# Mutating an antibody Fv against a SnoaL-like domain-containing protein

The target was a SnoaL-like domain-containing protein from Alphaproteobacteria: MDNAERMAIARACVDTSNDHDVDRIATMLAPDVAYRSSGVGAHDGAEAILAMNQVFFADYPDVCCDPENSRSIPDDEVEFDFTITLAGASHRGVERVFVGDNGRITRVEVER

The starting Fv, numbered sequentially along each chain, was: VH: QVQLKQSDAELVKPGASVKISCKASGYIFTRGLMHWVKQKPEQGLDWIGYINILTDSTKYNEKFKDKVTLTADKSSSTASMHLNSLTSEDSAVYFCKRIGVGDIYWGQGTTLTVSS VL: DILMTQSHKFMSTSVGDRVSITCKASQDILPLLAWYQQKPGRSPKVLIYSASTRATGVPDRFTGSGSGTDFTLTISNVQSEDLTDYFCQQLFSSTQTFGVGTKLELK

Predicted starting complex, target first:
Amino acid sequence: MDNAERMAIARACVDTSNDHDVDRIATMLAPDVAYRSSGVGAHDGAEAILAMNQVFFADYPDVCCDPENSRSIPDDEVEFDFTITLAGASHRGVERVFVGDNGRITRVEVER
Amino acid sequence: QVQLKQSDAELVKPGASVKISCKASGYIFTRGLMHWVKQKPEQGLDWIGYINILTDSTKYNEKFKDKVTLTADKSSSTASMHLNSLTSEDSAVYFCKRIGVGDIYWGQGTTLTVSS
Amino acid sequence: DILMTQSHKFMSTSVGDRVSITCKASQDILPLLAWYQQKPGRSPKVLIYSASTRATGVPDRFTGSGSGTDFTLTISNVQSEDLTDYFCQQLFSSTQTFGVGTKLELK
Repeated sequence: MDNAERMAIARACVDTSNDHDVDRIATMLAPDVAYRSSGVGAHDGAEAILAMNQVFFADYPDVCCDPENSRSIPDDEVEFDFTITLAGASHRGVERVFVGDNGRITRVEVER
Repeated sequence: QVQLKQSDAELVKPGASVKISCKASGYIFTRGLMHWVKQKPEQGLDWIGYINILTDSTKYNEKFKDKVTLTADKSSSTASMHLNSLTSEDSAVYFCKRIGVGDIYWGQGTTLTVSS
Repeated sequence: DILMTQSHKFMSTSVGDRVSITCKASQDILPLLAWYQQKPGRSPKVLIYSASTRATGVPDRFTGSGSGTDFTLTISNVQSEDLTDYFCQQLFSSTQTFGVGTKLELK
């Protein structure tokens, strides 16, 4: 899988998350995906991540993440800066999305 | 084991309303969305919309927004689709559908026949 | 809306053959595509999601391939129970759209 396709998949994940569509997110995750976030902590496995996402979207129904400066890192990593709106306040951070050879997301890291 | 059990076939007259139900079991009902799909003979499948079971928020295909109302009852683990002002164009098989990790689950379908 | 096109409504085959069913999207949908099997009077059953990942319990004679706009479901060693309808669905957008299906028939 080339870097352009990895970047497109990472962007599609952000767009799907901005739709708050946890069902379509489920089709993008590896079953054993790892999630690490300075904001919402560590979650292991697709079921745990989707449960966390659904509660998060319920708590912040207007949440939106605006990515920018997307960049491909060697191997399977895509990195981007973002601005996230939470309850009317803006926060900046960096997100890293790891896309396996089959196009499934294997790891997400969020610093904000 | 995830199961989606839908209500029985309906035969109704034009202008009536109908409720089609989908009882879920084998998972935590509030996790995820419940989708609804219409299938007419020889015309394929149309996505109707979804309800977020946790929040009761809905999204509708524009084609169905004035025809359909989606609801959920958490205490009975049942999602429902309400169709109003029925015409012969509403005659179809209707499915509830859930997307999980590793699989996509469909109810058995509910046949709706709108006839004079 | 994203149009999903299956160019063959009908395909004839024999038990033991290899057959490929195609689906084309009107725009790039990445690998975000599912394949379904549907027998008469039954609900659809997912075979493949994310273009190439077999759903739980699906025999390995079913394989999916493709990304972007062109997708293929391949059935190797066709069995008599495989002579039914197959359709694709894009999972790229929240407005779900489906192919009209391909009916696999005995030659």

All structures and effects on binding were computed predictions, not experimental measurements.

## 1. Heavy-chain p.Leu33Asp

Heavy-chain Leu33, in CDR-H1, lay against target Val22 and Asp23 and hydrogen-bonded to Asp23 through its backbone. Replacing it with aspartate gave a variant that ranked far lower than the starting design and could not be placed reliably. The mutation probably removed useful nonpolar surface while setting one carboxylate beside another.

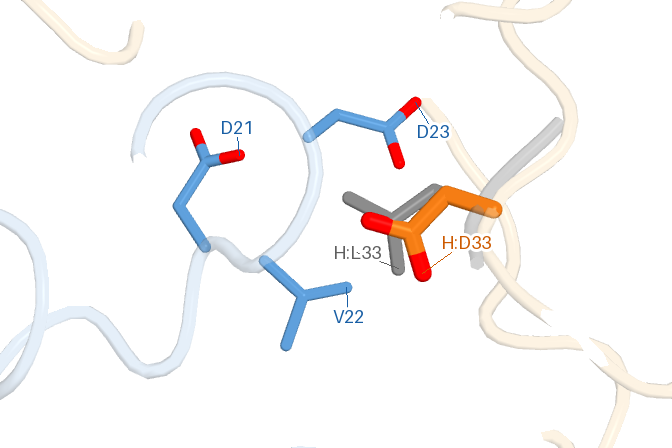
Heavy-chain p.Leu33Asp overlaid on the earlier pose near target Asp21, Val22 and Asp23, with the old side chain gray, the new one orange and target residues blue. Throughout, dashed lines are the polar contacts of just the one model drawn; only those that persist from model to model count as bonds in the text.

## 2. Heavy-chain p.Leu54Val

In CDR-H2, heavy-chain Leu54 rested on target Gln54. Shortening it to valine was predicted to destabilize the complex severely, and the binding geometry became uncertain. Valine branches closer to the backbone and may have lacked the reach to cover this target helix.

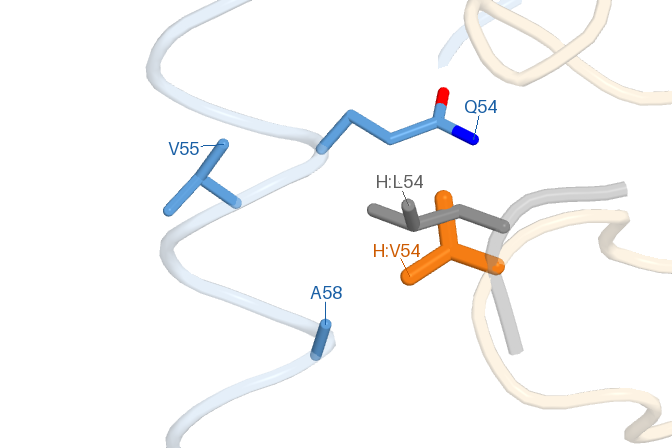
Heavy-chain p.Leu54Val with target Gln54, Val55 and Ala58.

## 3. Heavy-chain p.Gly100Asp

Heavy-chain Gly100, in CDR-H3, only grazed target Ala26. The aspartate variant was far inferior by the score and had no dependable docked position. Repulsion was a plausible cause, since the acidic target residues Asp23 and Glu47 bordered this part of the site.

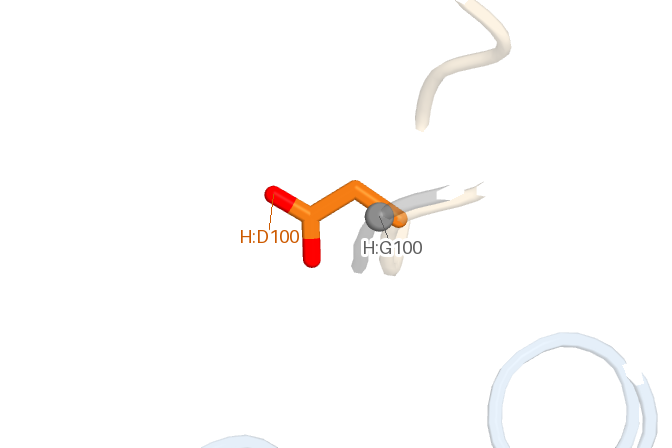
Heavy-chain p.Gly100Asp, with no target residue near enough to be drawn.

## 4. Heavy-chain p.Val101Tyr

Tyrosine was next substituted for heavy-chain Val101, which contacted target Ala46 and Glu47. This variant ranked much lower, and its placement was unresolved. A space suited to a compact valine may have been too small for an aromatic ring.

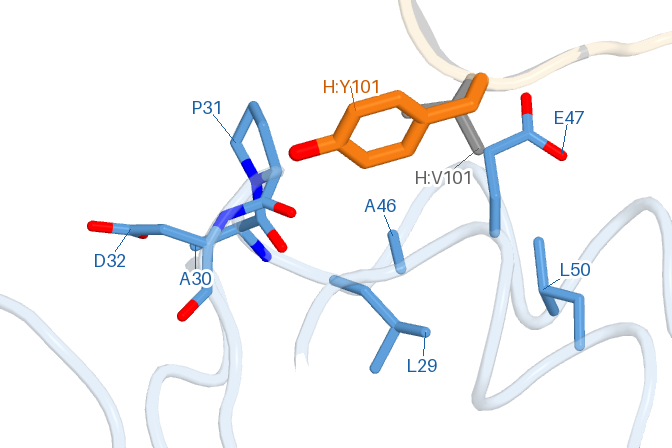
Heavy-chain p.Val101Tyr overlaid on the earlier pose near target Pro31, Ala46, Glu47 and Leu50.

## 5. Heavy-chain p.Leu33Asp and light-chain p.Phe92Arg

This round again put aspartate at heavy-chain 33, beside target Val22 and Asp23, and added arginine in place of light-chain Phe92, whose backbone hydrogen-bonded to target Arg24. The pair was predicted to destabilize the complex greatly, leaving no trustworthy arrangement. Aspartate alone had done as much, so little could be learned about the arginine.

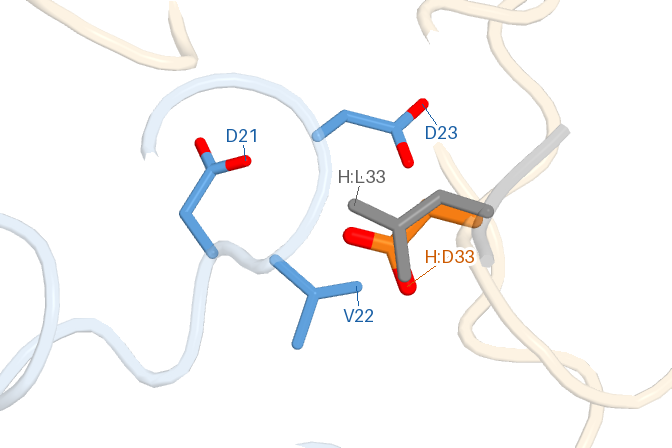
Heavy-chain p.Leu33Asp overlaid on the earlier pose beside target Asp21, Val22 and Asp23.

## 6. Light-chain p.Leu32Phe

Light-chain Leu32, in CDR-L1, touched target Met28. With phenylalanine there, the variant ranked higher and replaced the starting sequence as the best design so far. The ring kept Met28 and also reached target Ala12, although light-chain Leu91 lost contact with target Thr27. The larger side chain probably filled the hydrophobic patch between these target helices more completely.

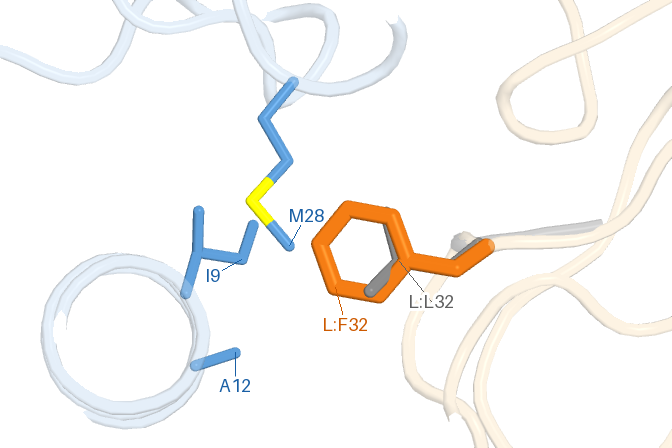
Light-chain p.Leu32Phe with target Ile9, Ala12 and Met28.

## 7. Heavy-chain p.Gly100Arg

Heavy-chain Gly100, with its marginal contact to target Ala26, was now changed to arginine. The mutation was predicted to stabilize the complex and was kept. Arg100 formed a salt bridge with target Glu47, while neighbouring Val101 exchanged its contact with Glu47 for one with target Ala26. Taken with the aspartate result, this suggested that the position had room for a side chain and favored positive charge.

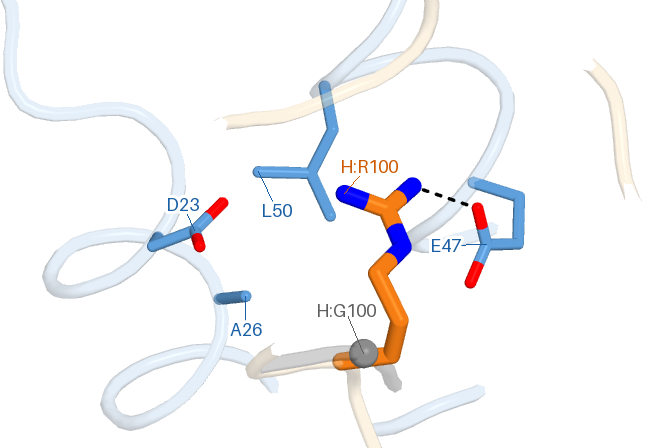
Heavy-chain p.Gly100Arg with target Asp23, Ala26, Glu47 and Leu50.

## 8. Heavy-chain p.Asp103Asn and light-chain p.Phe92Leu

Asparagine replaced heavy-chain Asp103, which had no consistent target contact, and leucine replaced light-chain Phe92, whose backbone bonded to target Arg24. The double mutant was superior by the score, and both mutations were carried forward. Asn103 still made no regular contact and Leu92 kept the same hydrogen bond, so the contacts did not explain the gain, and neither mutation could be credited alone.

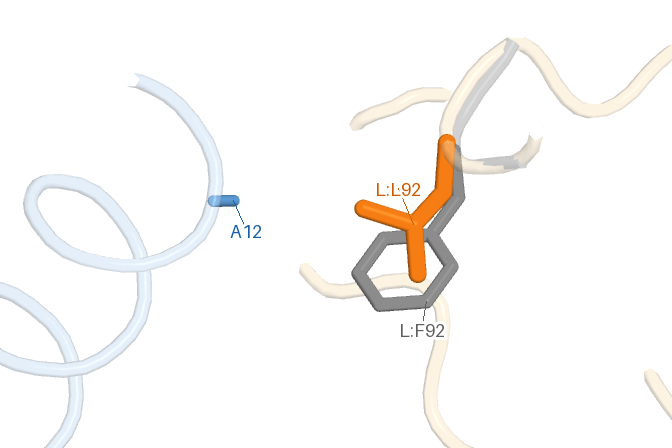
Light-chain p.Phe92Leu with target Ala12.

## 9. Heavy-chain p.Leu33Pro

Proline was tried at heavy-chain Leu33, which still contacted target Val22 and Asp23 and made a backbone hydrogen bond to the latter. The variant ranked far below the best design so far. The binder shifted, leaving Pro33 against target Asp21. Heavy-chain Thr30 and Gly32 lost their backbone bonds to target Gln54, while heavy-chain Arg31 left target Ala51 for Val22, Asp23 and Gln54. Proline lacks an amide hydrogen and restricts the backbone, which probably disrupted the loop's hydrogen bonding.

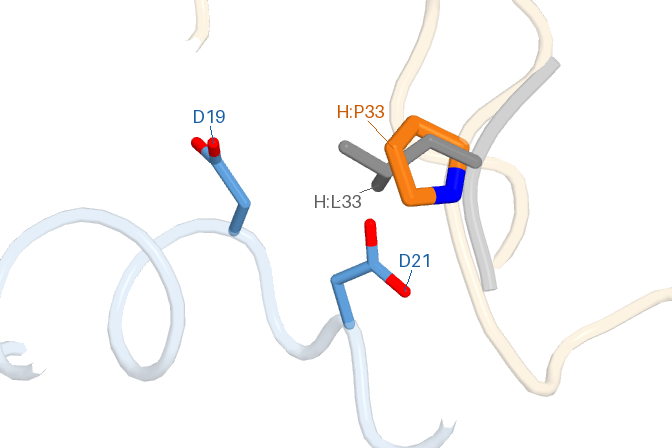
Heavy-chain p.Leu33Pro with target Asp19 and Asp21, the old binder overlaid on the new pose.

## 10. Heavy-chain p.Arg31Asp

Heavy-chain Arg31 leaned on target Ala51. Reversing its charge left the ranking essentially unchanged, and the mutation was not adopted. Asp31 sat near the like-charged target Glu47, but other contacts rearranged: heavy-chain Ile99, for example, gained a backbone bond to target Asp23, and heavy-chain Arg100 reached target Leu50. These may have offset any repulsion, or the position may simply have contributed little.

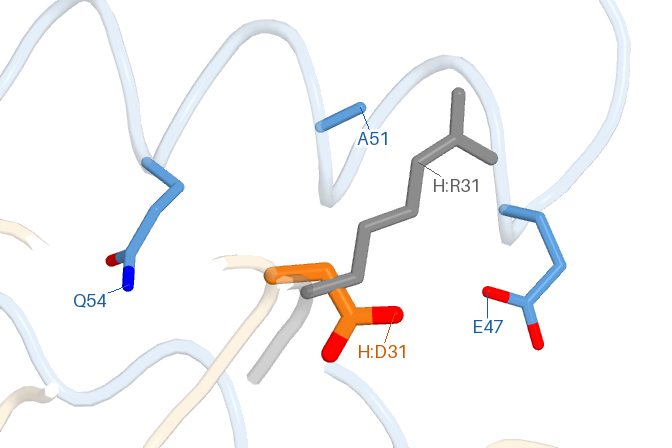
Heavy-chain p.Arg31Asp with target Glu47, Ala51 and Gln54.

## 11. Heavy-chain p.Leu33Phe and p.Gly102Glu

Phenylalanine replaced heavy-chain Leu33, over target Val22 and Asp23, and glutamate replaced heavy-chain Gly102, which had no lasting target contact. Together they were predicted to stabilize the complex, and the variant became the best design so far.

Phe33 retained the leucine's interactions and extended to target Asp21, while Glu102 met target Pro31. Hydrogen bonds to target Arg104 were gained by the heavy-chain Val101 backbone and light-chain Ser50, and lost by light-chain Tyr49. Ser50 also released the target Thr27 backbone, and light-chain Thr53 bonded to target Asn102. Broader coverage of the target was a likely benefit, though the two mutations' shares could not be separated.

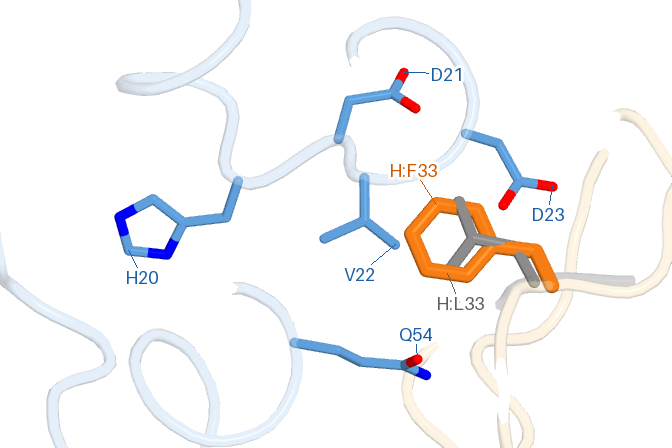
Heavy-chain p.Leu33Phe with target Asp21, Val22, Asp23 and Gln54.

## 12. Heavy-chain p.Thr55Phe

Heavy-chain Thr55, in CDR-H2, sat against target Ala58. Its phenylalanine variant was inferior by the score and was discarded. The ring touched target Phe57 as well as Ala58, but heavy-chain Arg31 lost target Ala51. The added bulk may have disturbed the seating of the loops along this helix, despite the new contact.

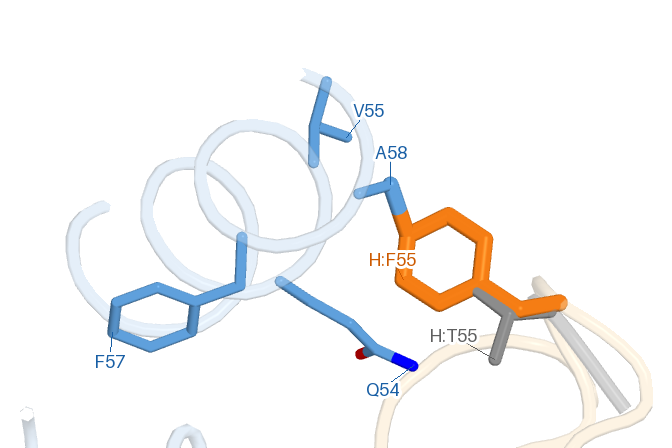
Heavy-chain p.Thr55Phe with target Gln54, Val55, Phe57 and Ala58.

## 13. Heavy-chain p.Val101Arg

By now, heavy-chain Val101 lay among target Ala26, Pro31 and Ala46, with its backbone bonded to target Arg104. Arginine at this position ranked much lower. The binder was modelled in a different pose, with Arg101 touching target Cys64 and forming a salt bridge to target Asp66. As with tyrosine, the small nonpolar recess probably could not accommodate the side chain.

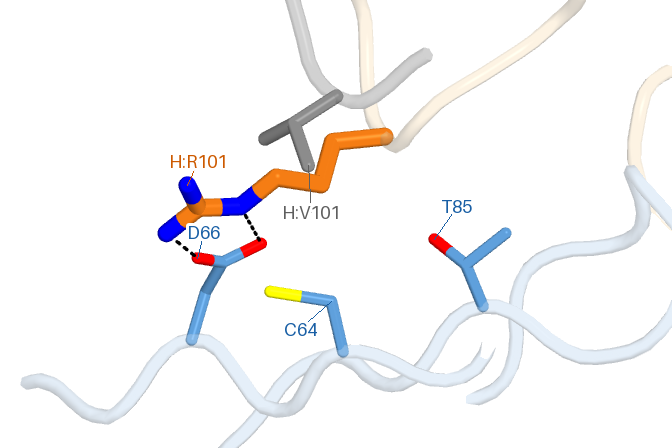
Heavy-chain p.Val101Arg with target Cys64, Asp66 and Thr85, the old binder overlaid on the new pose.

## 14. Heavy-chain p.Arg31Tyr

Tyrosine took the place of heavy-chain Arg31, next to target Ala51. The two designs were comparable by the score, so arginine stayed. Tyr31 made the same contact with Ala51, suggesting that positive charge was unnecessary here.

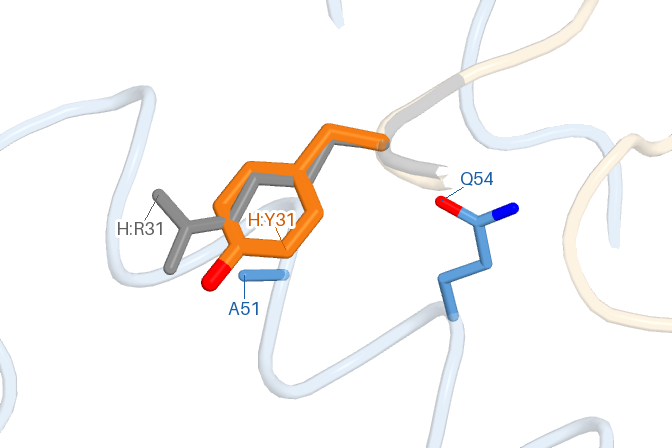
Heavy-chain p.Arg31Tyr with target Ala51 and Gln54.

## 15. Heavy-chain p.Phe33His and p.Asn52Trp

Histidine replaced heavy-chain Phe33, which covered target Asp21, Val22 and Asp23, and tryptophan replaced heavy-chain Asn52, which hydrogen-bonded to target Gln54. The combination was predicted to destabilize the complex and was dropped. The binder docked differently, with His33 against target Arg92 and Arg112, and Trp52 against target Arg92, Gly93 and Val94. Either a more polar ring at 33 or a bulky replacement for the Gln54 partner could have disfavored the original site.

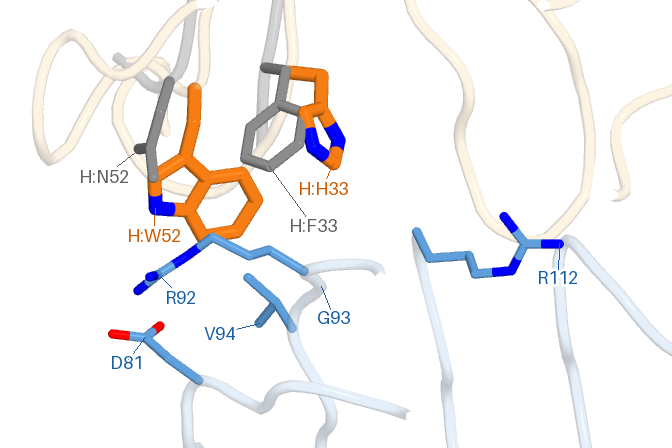
Heavy-chain p.Phe33His and p.Asn52Trp with target Arg92, Gly93, Val94 and Arg112, the old binder overlaid on the new pose.

## 16. Heavy-chain p.Arg31Asn

Heavy-chain Arg31, still contacting target Ala51, was changed to asparagine. No appreciable change in stability was predicted, and the mutation was not retained. Asn31 merely brushed target Ala51 and Gln54. With acidic, aromatic and small polar replacements all tolerated, this side chain appeared to matter little.

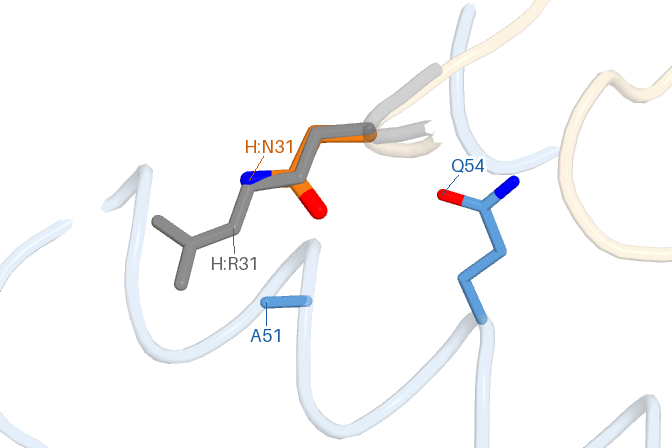
Heavy-chain p.Arg31Asn with target Ala51 and Gln54.

## 17. Heavy-chain p.Ile99Arg and p.Val101Met

Arginine was substituted for heavy-chain Ile99, which lay against target Asp23, and methionine for heavy-chain Val101, set among target Ala26, Pro31 and Ala46. The result was far inferior by the score, with no reliable binding mode. Crowding at 101 would fit the earlier variants there, but Arg99 might also have been responsible, despite its complementary charge to Asp23.

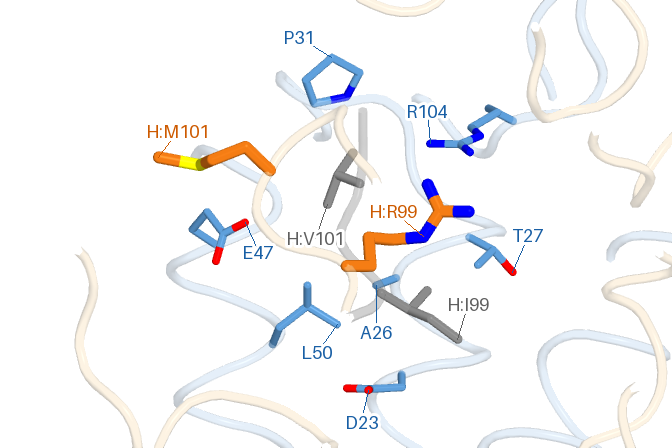
Heavy-chain p.Ile99Arg and p.Val101Met overlaid on the earlier pose near target Asp23, Ala26, Pro31 and Glu47.

## 18. Light-chain p.Tyr49Phe and p.Ser50Asn

Light-chain framework residue Tyr49, resting on target Arg104, became phenylalanine, and Ser50 of CDR-L2, hydrogen-bonded to the same arginine, became asparagine. The variant ranked level with the best design so far and did not replace it. Phe49 scarcely reached Arg104, whereas Asn50 lay against it and hydrogen-bonded to both it and the target Thr27 backbone. Light-chain Phe32 also picked up target Ala12. The gains and losses may have cancelled.

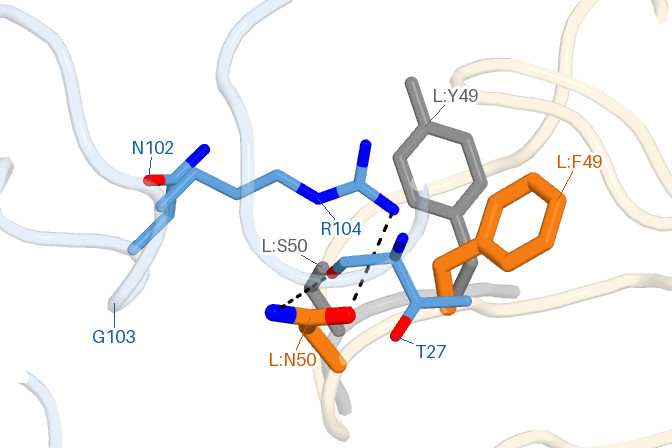
Light-chain p.Tyr49Phe and p.Ser50Asn with target Thr27, Asn102, Gly103 and Arg104.

## The final design and the target's preferences

The best design overall came from round 11. It carried heavy-chain p.Leu33Phe, p.Gly100Arg, p.Gly102Glu and p.Asp103Asn, with light-chain p.Leu32Phe and p.Phe92Leu. It ranked far higher than the starting design, and its interface was predicted with confidence.

Its sequence was: VH: QVQLKQSDAELVKPGASVKISCKASGYIFTRGFMHWVKQKPEQGLDWIGYINILTDSTKYNEKFKDKVTLTADKSSSTASMHLNSLTSEDSAVYFCKRIRVENIYWGQGTTLTVSS VL: DILMTQSHKFMSTSVGDRVSITCKASQDILPFLAWYQQKPGRSPKVLIYSASTRATGVPDRFTGSGSGTDFTLTISNVQSEDLTDYFCQQLLSSTQTFGVGTKLELK

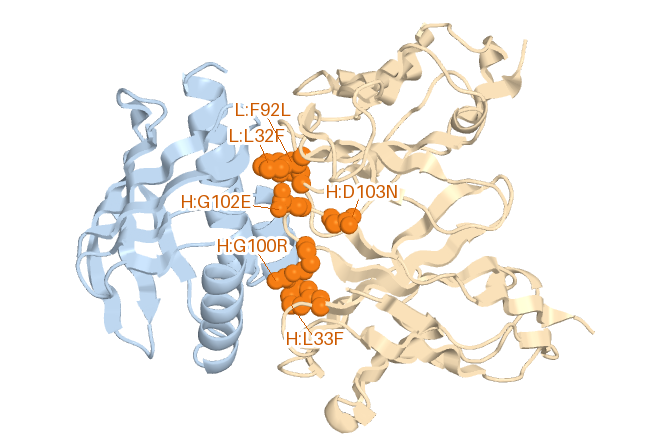
The final complex, with the target pale blue, the binder pale orange and side chains differing from the start shown as orange spheres.

The predictions favored an interface built around target Asp23 and Gln54. Asp23 was met by heavy-chain Phe33, His35, Ile99 and Arg100, with a large hydrophobic residue preferred at 33 and a positive one at 100, where it also paired with target Glu47. Gln54 was held by the backbone of heavy-chain Thr30 and Gly32, the polar Asn52 and a full-length leucine at 54. The recess formed by target Ala26, Pro31 and Ala46 suited a compact valine at heavy-chain 101.

On the light-chain side, the predictions favored phenylalanine at 32, which in the final model covered target Ile9 and Met28, and were compatible with either serine or asparagine at 50 as a partner for target Arg104. Heavy-chain 31 accepted varied chemistry. The changes to avoid, by these predictions, were all in the heavy chain: aspartate at 33 or 100, proline at 33, shortening of Leu54, and bulkier residues at 55 or 101.